User: A tryptophan sits on one strand of this target, a yippee-like protein from Eumetazoa, with a nanobody modelled against it.

Target: MGVVFLEHPNGPRYYCCKTCHSTPLTNRSEIMSTRFQGATGRAYLFRSCINVRLLKAETRMMITGRHKVRDVVCKLCSVKLGWWYEFATEEDQRYKEGHFILERDLIEEQTGLVESSDTSVDQNDQYM

Starting nanobody: QVQLQESGGGLVQPGGSLRLSCAASGTIVRLNNMGWYRQAPGKERELVASIFSSGLTTYAESVEGRFTISRDNVKNTLYLQMNSLKPEDTAMYYCRDFDSYSWGQGTQVTVSS

Here is the predicted structure of the unmutated complex.
């Protein structure tokens, strides 16, 4: 029986899988945008993630055009956390390619400090 | 700022192999989140393979089992090993650094039947 190896985050503030409570997924410093929307509400775009698996590519028609994405699941418990952008048809959407959406309600922050950064974000969460 | 230069393309017979290289240079060079794309004339650019800092890799369904992405962080070089090449693999191949949004200039792969 194989052992699941988990990488450890190297930052003081990071997000974990909310279902597992302990599987680290990404550092807070990896946030690229807090202006996205997923199935459970607000979603954040992250530069990179650890301890995840990517599922098969699927084409999705979004208001911003056709995208190819892969669902992102927790490496340990397999719960869906968001998606990864493989391809965006429209040129102005290509900044998303290679980056991860994690839904805010499916992740939890691990920190001993009060989080203050989200107050600078426009309340218009309209991307998907 | 990252600068990317592909090499290793060429003309090959069906069933043959090629190894593409992508040399990265610049002020801050980390091959954390990288991909290979290809574009044939008249078609959309498509992701062929990607590799992440965690070691996670992805492959397009059309190349899985035949192509292998890897990197050498000492040499700052990304690789694409292409085996069992088919005429449908004919395209310009580009490497990309997702973190800096940088693209290489491309290297042509031509698989003649």
């Amino acid at each position: 029986m194989g052992v699941v190896f988990l990488e450890h985050p190297n930052g003081p503030r990071y997000y974990c899988c909310k279902t597992c409570h302990s599987t680290p997924l990404t550092n807070r410093s990896e946030i690229m945008s807090t202006r996205f929307q997923g199935a459970t509400g607000r979603a954040y775009l992250f530069r990179s993630c650890i301890n995840v698996r990517l599922l098969k590519a699927e084409t999705r028609m979004m208001i911003t055009g056709r995208h190819k994405v892969r669902d992102v699941v927790c490496k340990l418990c397999s719960v869906k956390l968001g998606w990864w952008y493989e391809f965006a048809t429209e040129e102005d959407q290509r900044y998303k390619e290679g980056h991860f959406i994690l839904e805010r309600d499916l992740i939890e922050e691990q920190t001993g400090l009060v989080e203050s950064s989200d107050t600078s974000v426009d309340q218009n969460d309209q991307y998907m | 700022q990252v600068q990317l230069q592909e090499s290793g393309g060429g003309l090959v017979q069906p069933g043959g192999s090629l190894r593409l290289s992508c040399a990265a240079s610049g002020t801050i060079v980390r091959l954390n989140n990288m991909g290979w794309y290809r574009q044939a004339p008249g078609k959309e650019r498509e992701l062929v393979a990607s590799i992440f800092s965690s070691g996670l890799t992805t492959y397009a369904e059309s190349v899985e089992g035949r192509f292998t992405i890897s990197r050498d962080n000492v040499k700052n070089t990304l690789y694409l090993q292409m085996n069992s090449l088919k005429p449908e693999d004919t395209a310009m191949y580009y490497c990309r650094d997702f973190d800096s949004y940088s693209w290489g200039q491309g290297t042509q792969v031509t698989v003649s039947s």

How should I read the trials?

Expert: Every structure and outcome here is computed, so each verdict on binding is a prediction, not a measurement. Numbering runs sequentially along each chain, without an antibody scheme. Mutations are always in the binder, and each trial is compared with the current lead, the best design so far.

User: Asp99 in CDR3 rests against target Arg47 and hydrogen-bonds to its backbone. What is the predicted effect of Asp99 to Asn on binding?

Expert: Positive, and this becomes the current lead. Asn99 still lies against Arg47 but drops the hydrogen bond. The contacts don't explain why removing a negative charge beside an arginine helps.

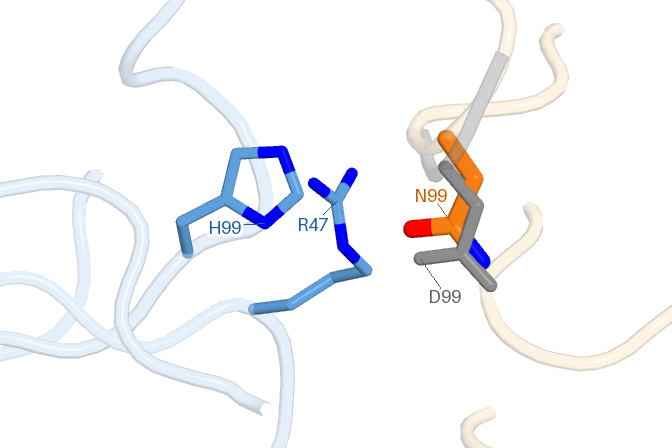
Asp99 to Asn near target Arg47 and His99, with the old side chain gray, the new one orange and target residues blue. Only one of the repeated predictions is pictured each time, with dashes for its possible hydrogen bonds; a bond that most other predictions lack is treated as absent in the text.

User: In CDR2, Ser50 touches target Trp84, while Phe52 contacts target Leu54, Trp84 and Phe100. Would you expect Ser50 to Asp with Phe52 to Gln to loosen the hold?

Expert: Yes, the predicted hold is much looser. Asp50 still meets Trp84, but Gln52 keeps only Phe100. Binder Thr58 loses target Leu54, although binder Asn33 gains a hydrogen bond to target Gly98's backbone. More polarity probably suits this hydrophobic patch poorly, but the two mutations can't be separated.

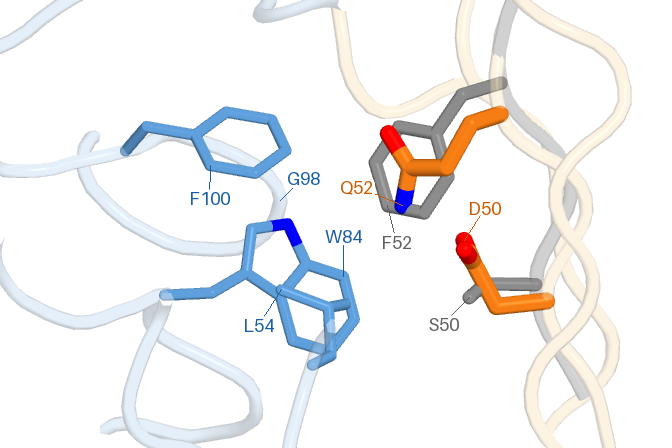
Ser50 to Asp and Phe52 to Gln, with target Leu54, Trp84, Gly98 and Phe100.

User: Asn33 in CDR1 grazes target Arg47 and Ser48, and Leu56 in CDR2 leans on target Leu54. Should Asn33 to Asp with Leu56 to Ser be avoided?

Expert: Yes, predicted binding drops sharply. The variant has no reliable modelled placement, so its contacts can't be read and neither mutation can be singled out.

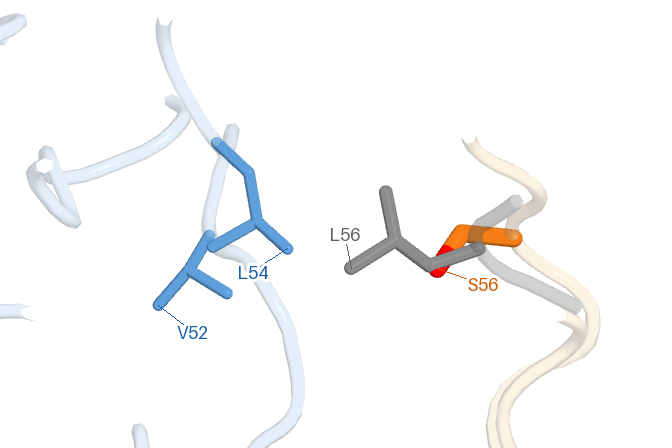
Leu56 to Ser near target Val52 and Leu54, with the variant overlaid on the earlier design's pose.

User: Phe98 in CDR3 lies against target Glu97 and Gly98. Which way does Phe98 to Tyr move predicted binding?

Expert: Upward, so Tyr98 joins Asn99 in the current lead. The ring keeps both contacts, while binder Thr58 loses target Arg70. The hydroxyl may suit these polar surroundings, but no new hydrogen bond appears to account for the gain.

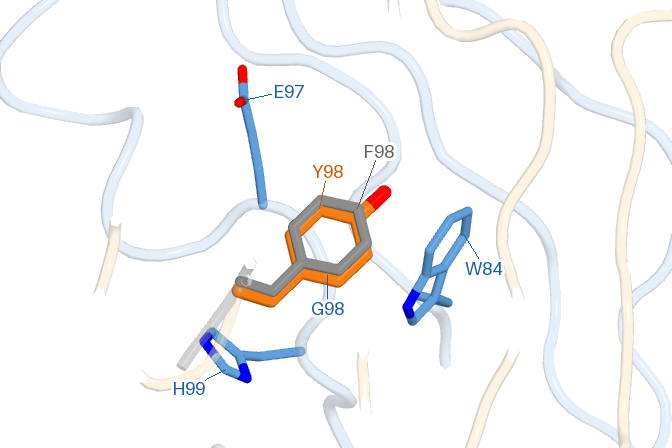
Phe98 to Tyr, with target Trp84, Glu97, Gly98 and His99.

User: Leu56 and Thr58 in CDR2 both touch target Leu54. Would Leu56 to Phe with Thr58 to Val weaken the grip?

Expert: No, the predicted grip tightens, and both are carried forward. Phe56 stays on Leu54, while Val58 reaches target Leu54, Arg70 and Trp84. Swapping threonine's hydroxyl for a methyl plausibly improves hydrophobic packing, though the credit belongs to the pair.

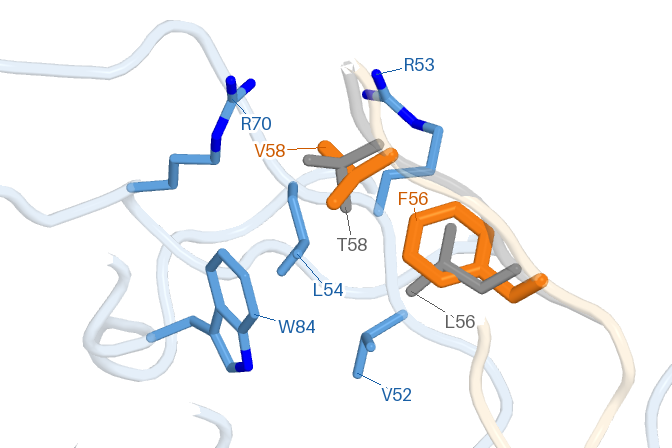
Leu56 to Phe and Thr58 to Val, with target Leu54, Arg70 and Trp84.

User: Tyr98 covers target Glu97 and Gly98. Is Tyr98 to Ser one to avoid?

Expert: Yes, predicted binding falls. Serine only brushes those residues and target His99. Binder Arg96 trades its salt bridge with Glu97 for a backbone hydrogen bond, and binder Tyr37 loses its bond to target Glu86's backbone. Serine is probably too small to replace the ring's surface.

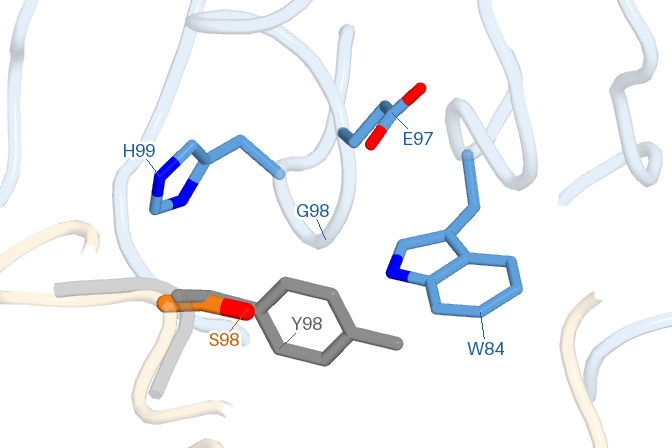
Tyr98 to Ser, with target Trp84, Glu97, Gly98 and His99.

User: Arg96 in CDR3 forms a salt bridge with target Glu97 and a hydrogen bond to target Arg94's backbone. Tyr98 sits on target Glu97 and Gly98. What is the effect of Arg96 to Lys with Tyr98 to His?

Expert: Strongly negative, by prediction. Lys96 keeps the salt bridge but loses the backbone bond. His98 keeps both contacts and adds a hydrogen bond through its backbone to target His99. Arginine's branched tip may matter beyond its charge, but the smaller ring could also be responsible.

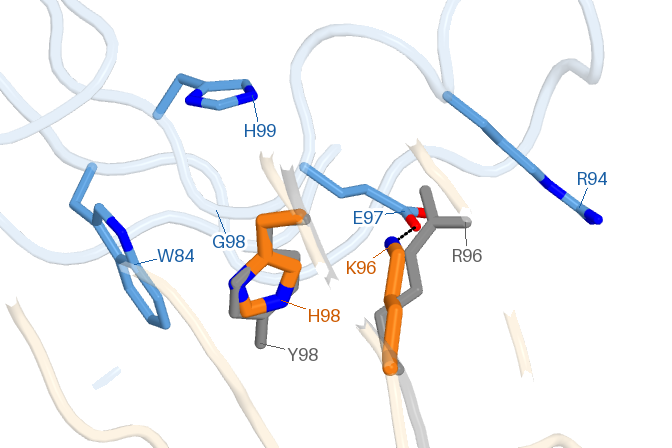
Arg96 to Lys and Tyr98 to His, with target Arg94, Glu97, Gly98 and His99.

User: Val58 nestles against target Leu54, Arg70 and Trp84. Would you expect Val58 to Asp to loosen the hold?

Expert: Yes, it is predicted to loosen, and the pose shifts. Asp58 touches Leu54 and hydrogen-bonds to its backbone, but leaves Arg70 and Trp84. Among other rearrangements, binder Glu44 loses its salt bridge with target Arg66. A charge seems a poor substitute for valine's compact nonpolar fit.

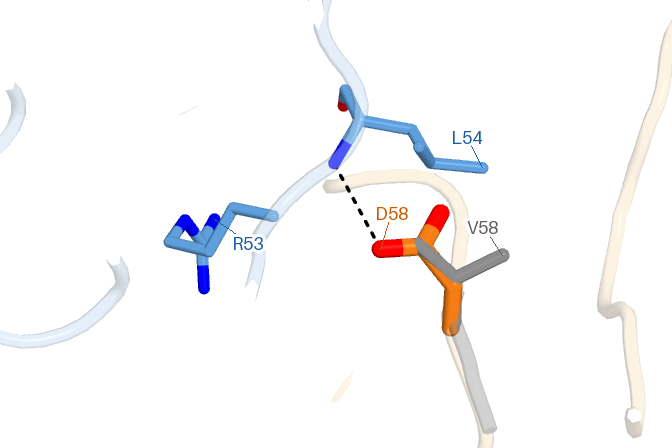
Val58 to Asp near target Arg53 and Leu54, with the old binder overlaid on the new pose.

User: Phe52 spans target Leu54, Trp84 and Phe100. Should I steer clear of Phe52 to Trp?

Expert: Yes, predicted binding drops steeply. Trp52 keeps Trp84 and Phe100 and reaches target Gly98, but gives up Leu54. Binder Asn33 also loses its hydrogen bond to target Arg47's backbone. The larger ring likely sits differently, suggesting that shape matters as well as aromatic character.

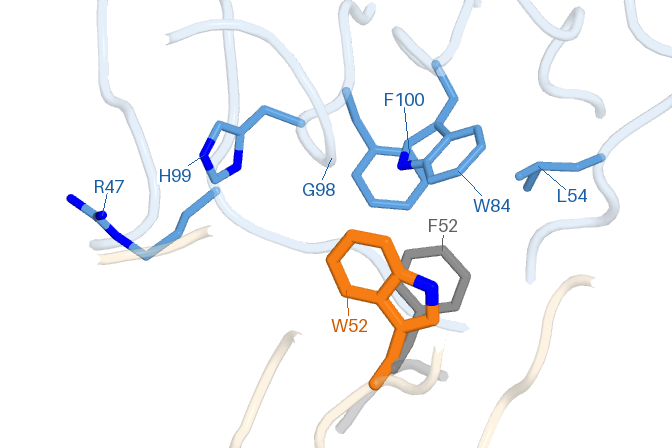
Phe52 to Trp, with target Leu54, Trp84, Gly98 and Phe100.

User: With Tyr98 resting on target Glu97 and Gly98, what is the predicted effect of Tyr98 to Pro?

Expert: Negative. Pro98 keeps Gly98 and makes a backbone hydrogen bond with target His99, but loses Glu97. Binder Ser53 gains a bond to target Glu7, while binder Arg96 loses its bond to target Arg94. As with serine, removing the aromatic ring seems to cost packing and disturb Arg96.

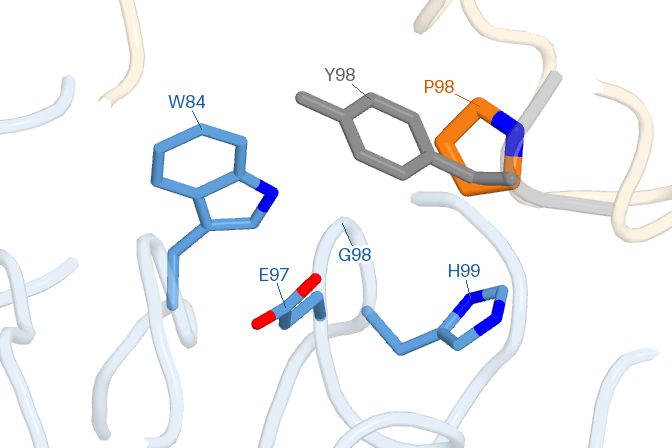
Tyr98 to Pro, with target Trp84, Glu97, Gly98 and His99.

User: Val58 contacts target Leu54, Arg70 and Trp84, and Tyr101 in CDR3 touches target Tyr95. Would Val58 to Glu with Tyr101 to Asn slacken the grip?

Expert: Yes, greatly, in the prediction, and the binder takes a different pose. Glu58 now hydrogen-bonds to target Ser33 and Thr34 and forms a salt bridge with target Arg35. Asn101 bonds to target Arg47. These polar contacts apparently can't replace the original packing, though each mutation's share is unknown.

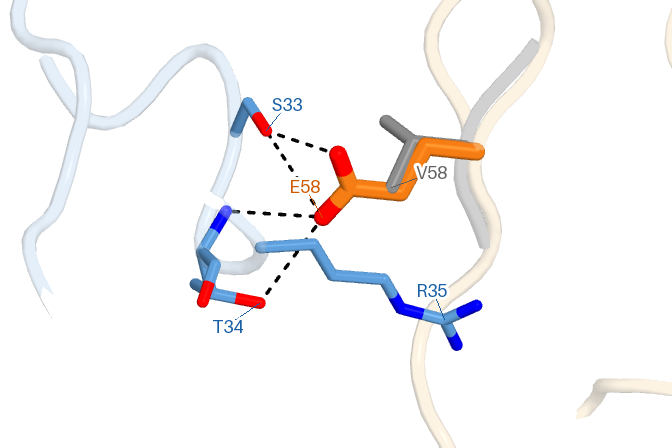
Val58 to Glu near target Ser33, Thr34 and Arg35, with the old binder overlaid on the new pose.

User: Back to Phe52, against target Leu54, Trp84 and Phe100. Should Phe52 to Glu be avoided?

Expert: Yes, predicted binding declines. Glu52 retains only Phe100, and binder Val58 loses Leu54 too. A carboxylate probably can't fill in for the ring. Glutamine, tryptophan and glutamate here all lose contact with Leu54.

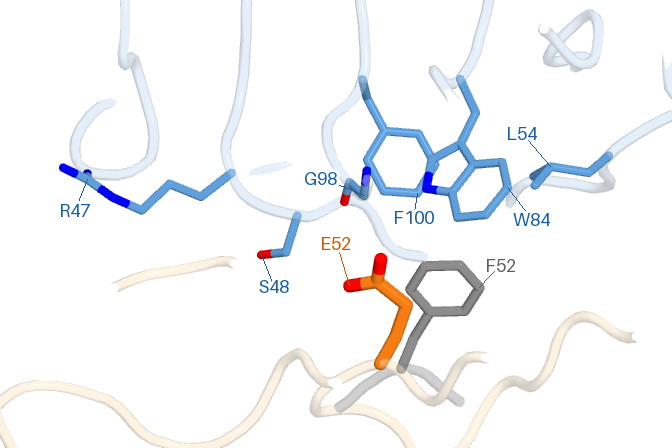
Phe52 to Glu, with target Leu54, Trp84, Gly98 and Phe100.

User: Arg96 engages target Glu97 and the backbone of target Arg94. What does Arg96 to Tyr do to binding?

Expert: The predicted effect is strongly negative. Tyr96 finds no lasting contact, and binder Asn33 and Asn99 lose their interactions with target Arg47. Read alongside the lysine variant, this suggests the position needs both arginine's charge and its backbone hydrogen bond.

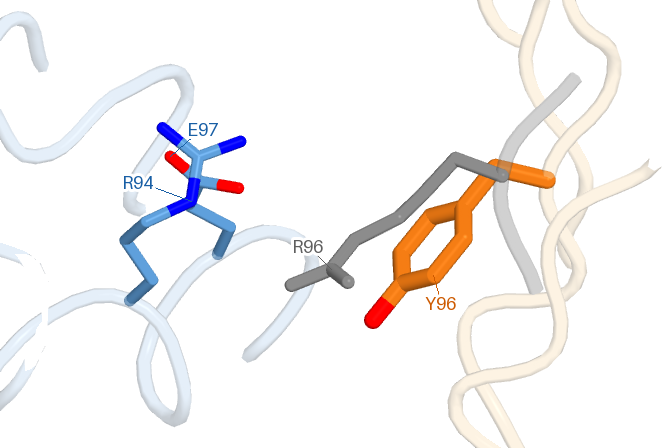
Arg96 to Tyr, with target Arg94 and Glu97.

User: Val58 sits among target Leu54, Arg70 and Trp84. Would you expect Val58 to Trp to loosen the hold?

Expert: Yes, the modelled hold is far weaker. Trp58 touches Leu54 and Arg70 and bonds to Leu54's backbone, but misses Trp84. Binder Ser54 gains a bond to target Cys49's backbone, yet framework Tyr37 and Glu44 lose their contacts with target Glu86, Arg66 and Phe87. The bulk probably disrupts the wider fit.

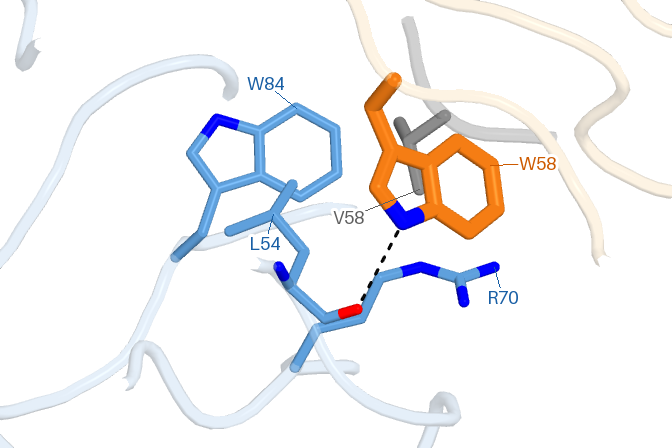
Val58 to Trp, with target Leu54, Arg70 and Trp84.

User: Tyr59 in CDR2 hydrogen-bonds through its backbone to target Arg70. Should Tyr59 to Glu be avoided?

Expert: Not necessarily; it is predicted to be about neutral, and the current lead stays. Glu59 only skims Arg70, which suggests that neither the tyrosine ring nor that bond contributes much.

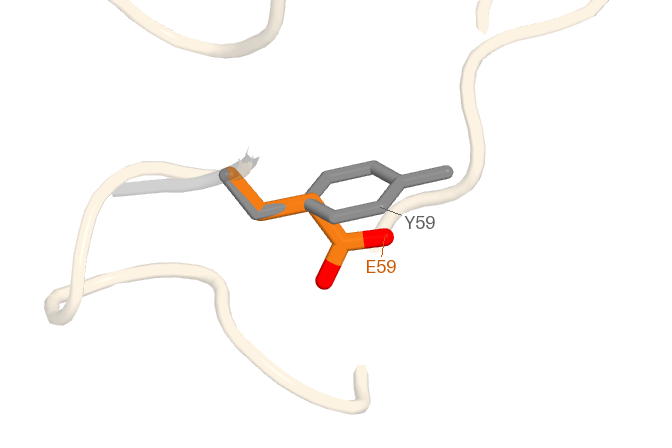
Tyr59 to Glu, with no target residue close enough to draw.

User: Which design comes out best overall?

Expert: The one combining Leu56 to Phe, Thr58 to Val, Phe98 to Tyr and Asp99 to Asn. It is predicted to bind far better than the start, with a confidently modelled interface.

Final nanobody: QVQLQESGGGLVQPGGSLRLSCAASGTIVRLNNMGWYRQAPGKERELVASIFSSGFTVYAESVEGRFTISRDNVKNTLYLQMNSLKPEDTAMYYCRDYNSYSWGQGTQVTVSS

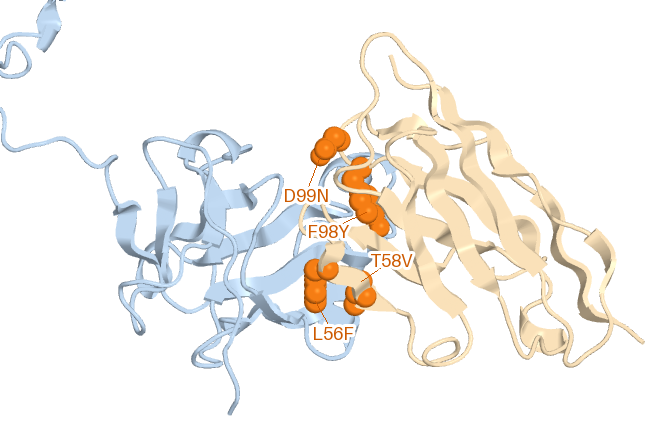
The whole final complex, with the target pale blue, the binder pale orange and side chains that differ from the start as orange spheres.

User: So what does this target want from a binder?

Expert: The predictions favor close nonpolar packing on target Leu54, Trp84 and Phe100. That means phenylalanine at binder position 52 and a compact valine at 58, which is supported in combination with Phe56.

Around target Arg94, Glu97 and Gly98, they favor arginine at binder position 96 and a broad aromatic ring at 98, with tyrosine the best tried. Neutral Asn99 is preferred to aspartate beside target Arg47, while binder position 59 tolerates glutamate.

The framework contributes too: binder Tyr37 bonds to target Glu86, Leu47 lies on target Trp84, and Glu44 and Glu61 pair with target Arg66 and Lys56, though no trial mutates them.

The predictions argue against acidic residues or tryptophan at binder positions 52 and 58, small side chains at 98, and replacing Arg96. New hydrogen bonds do not appear to repay the loss of that packing.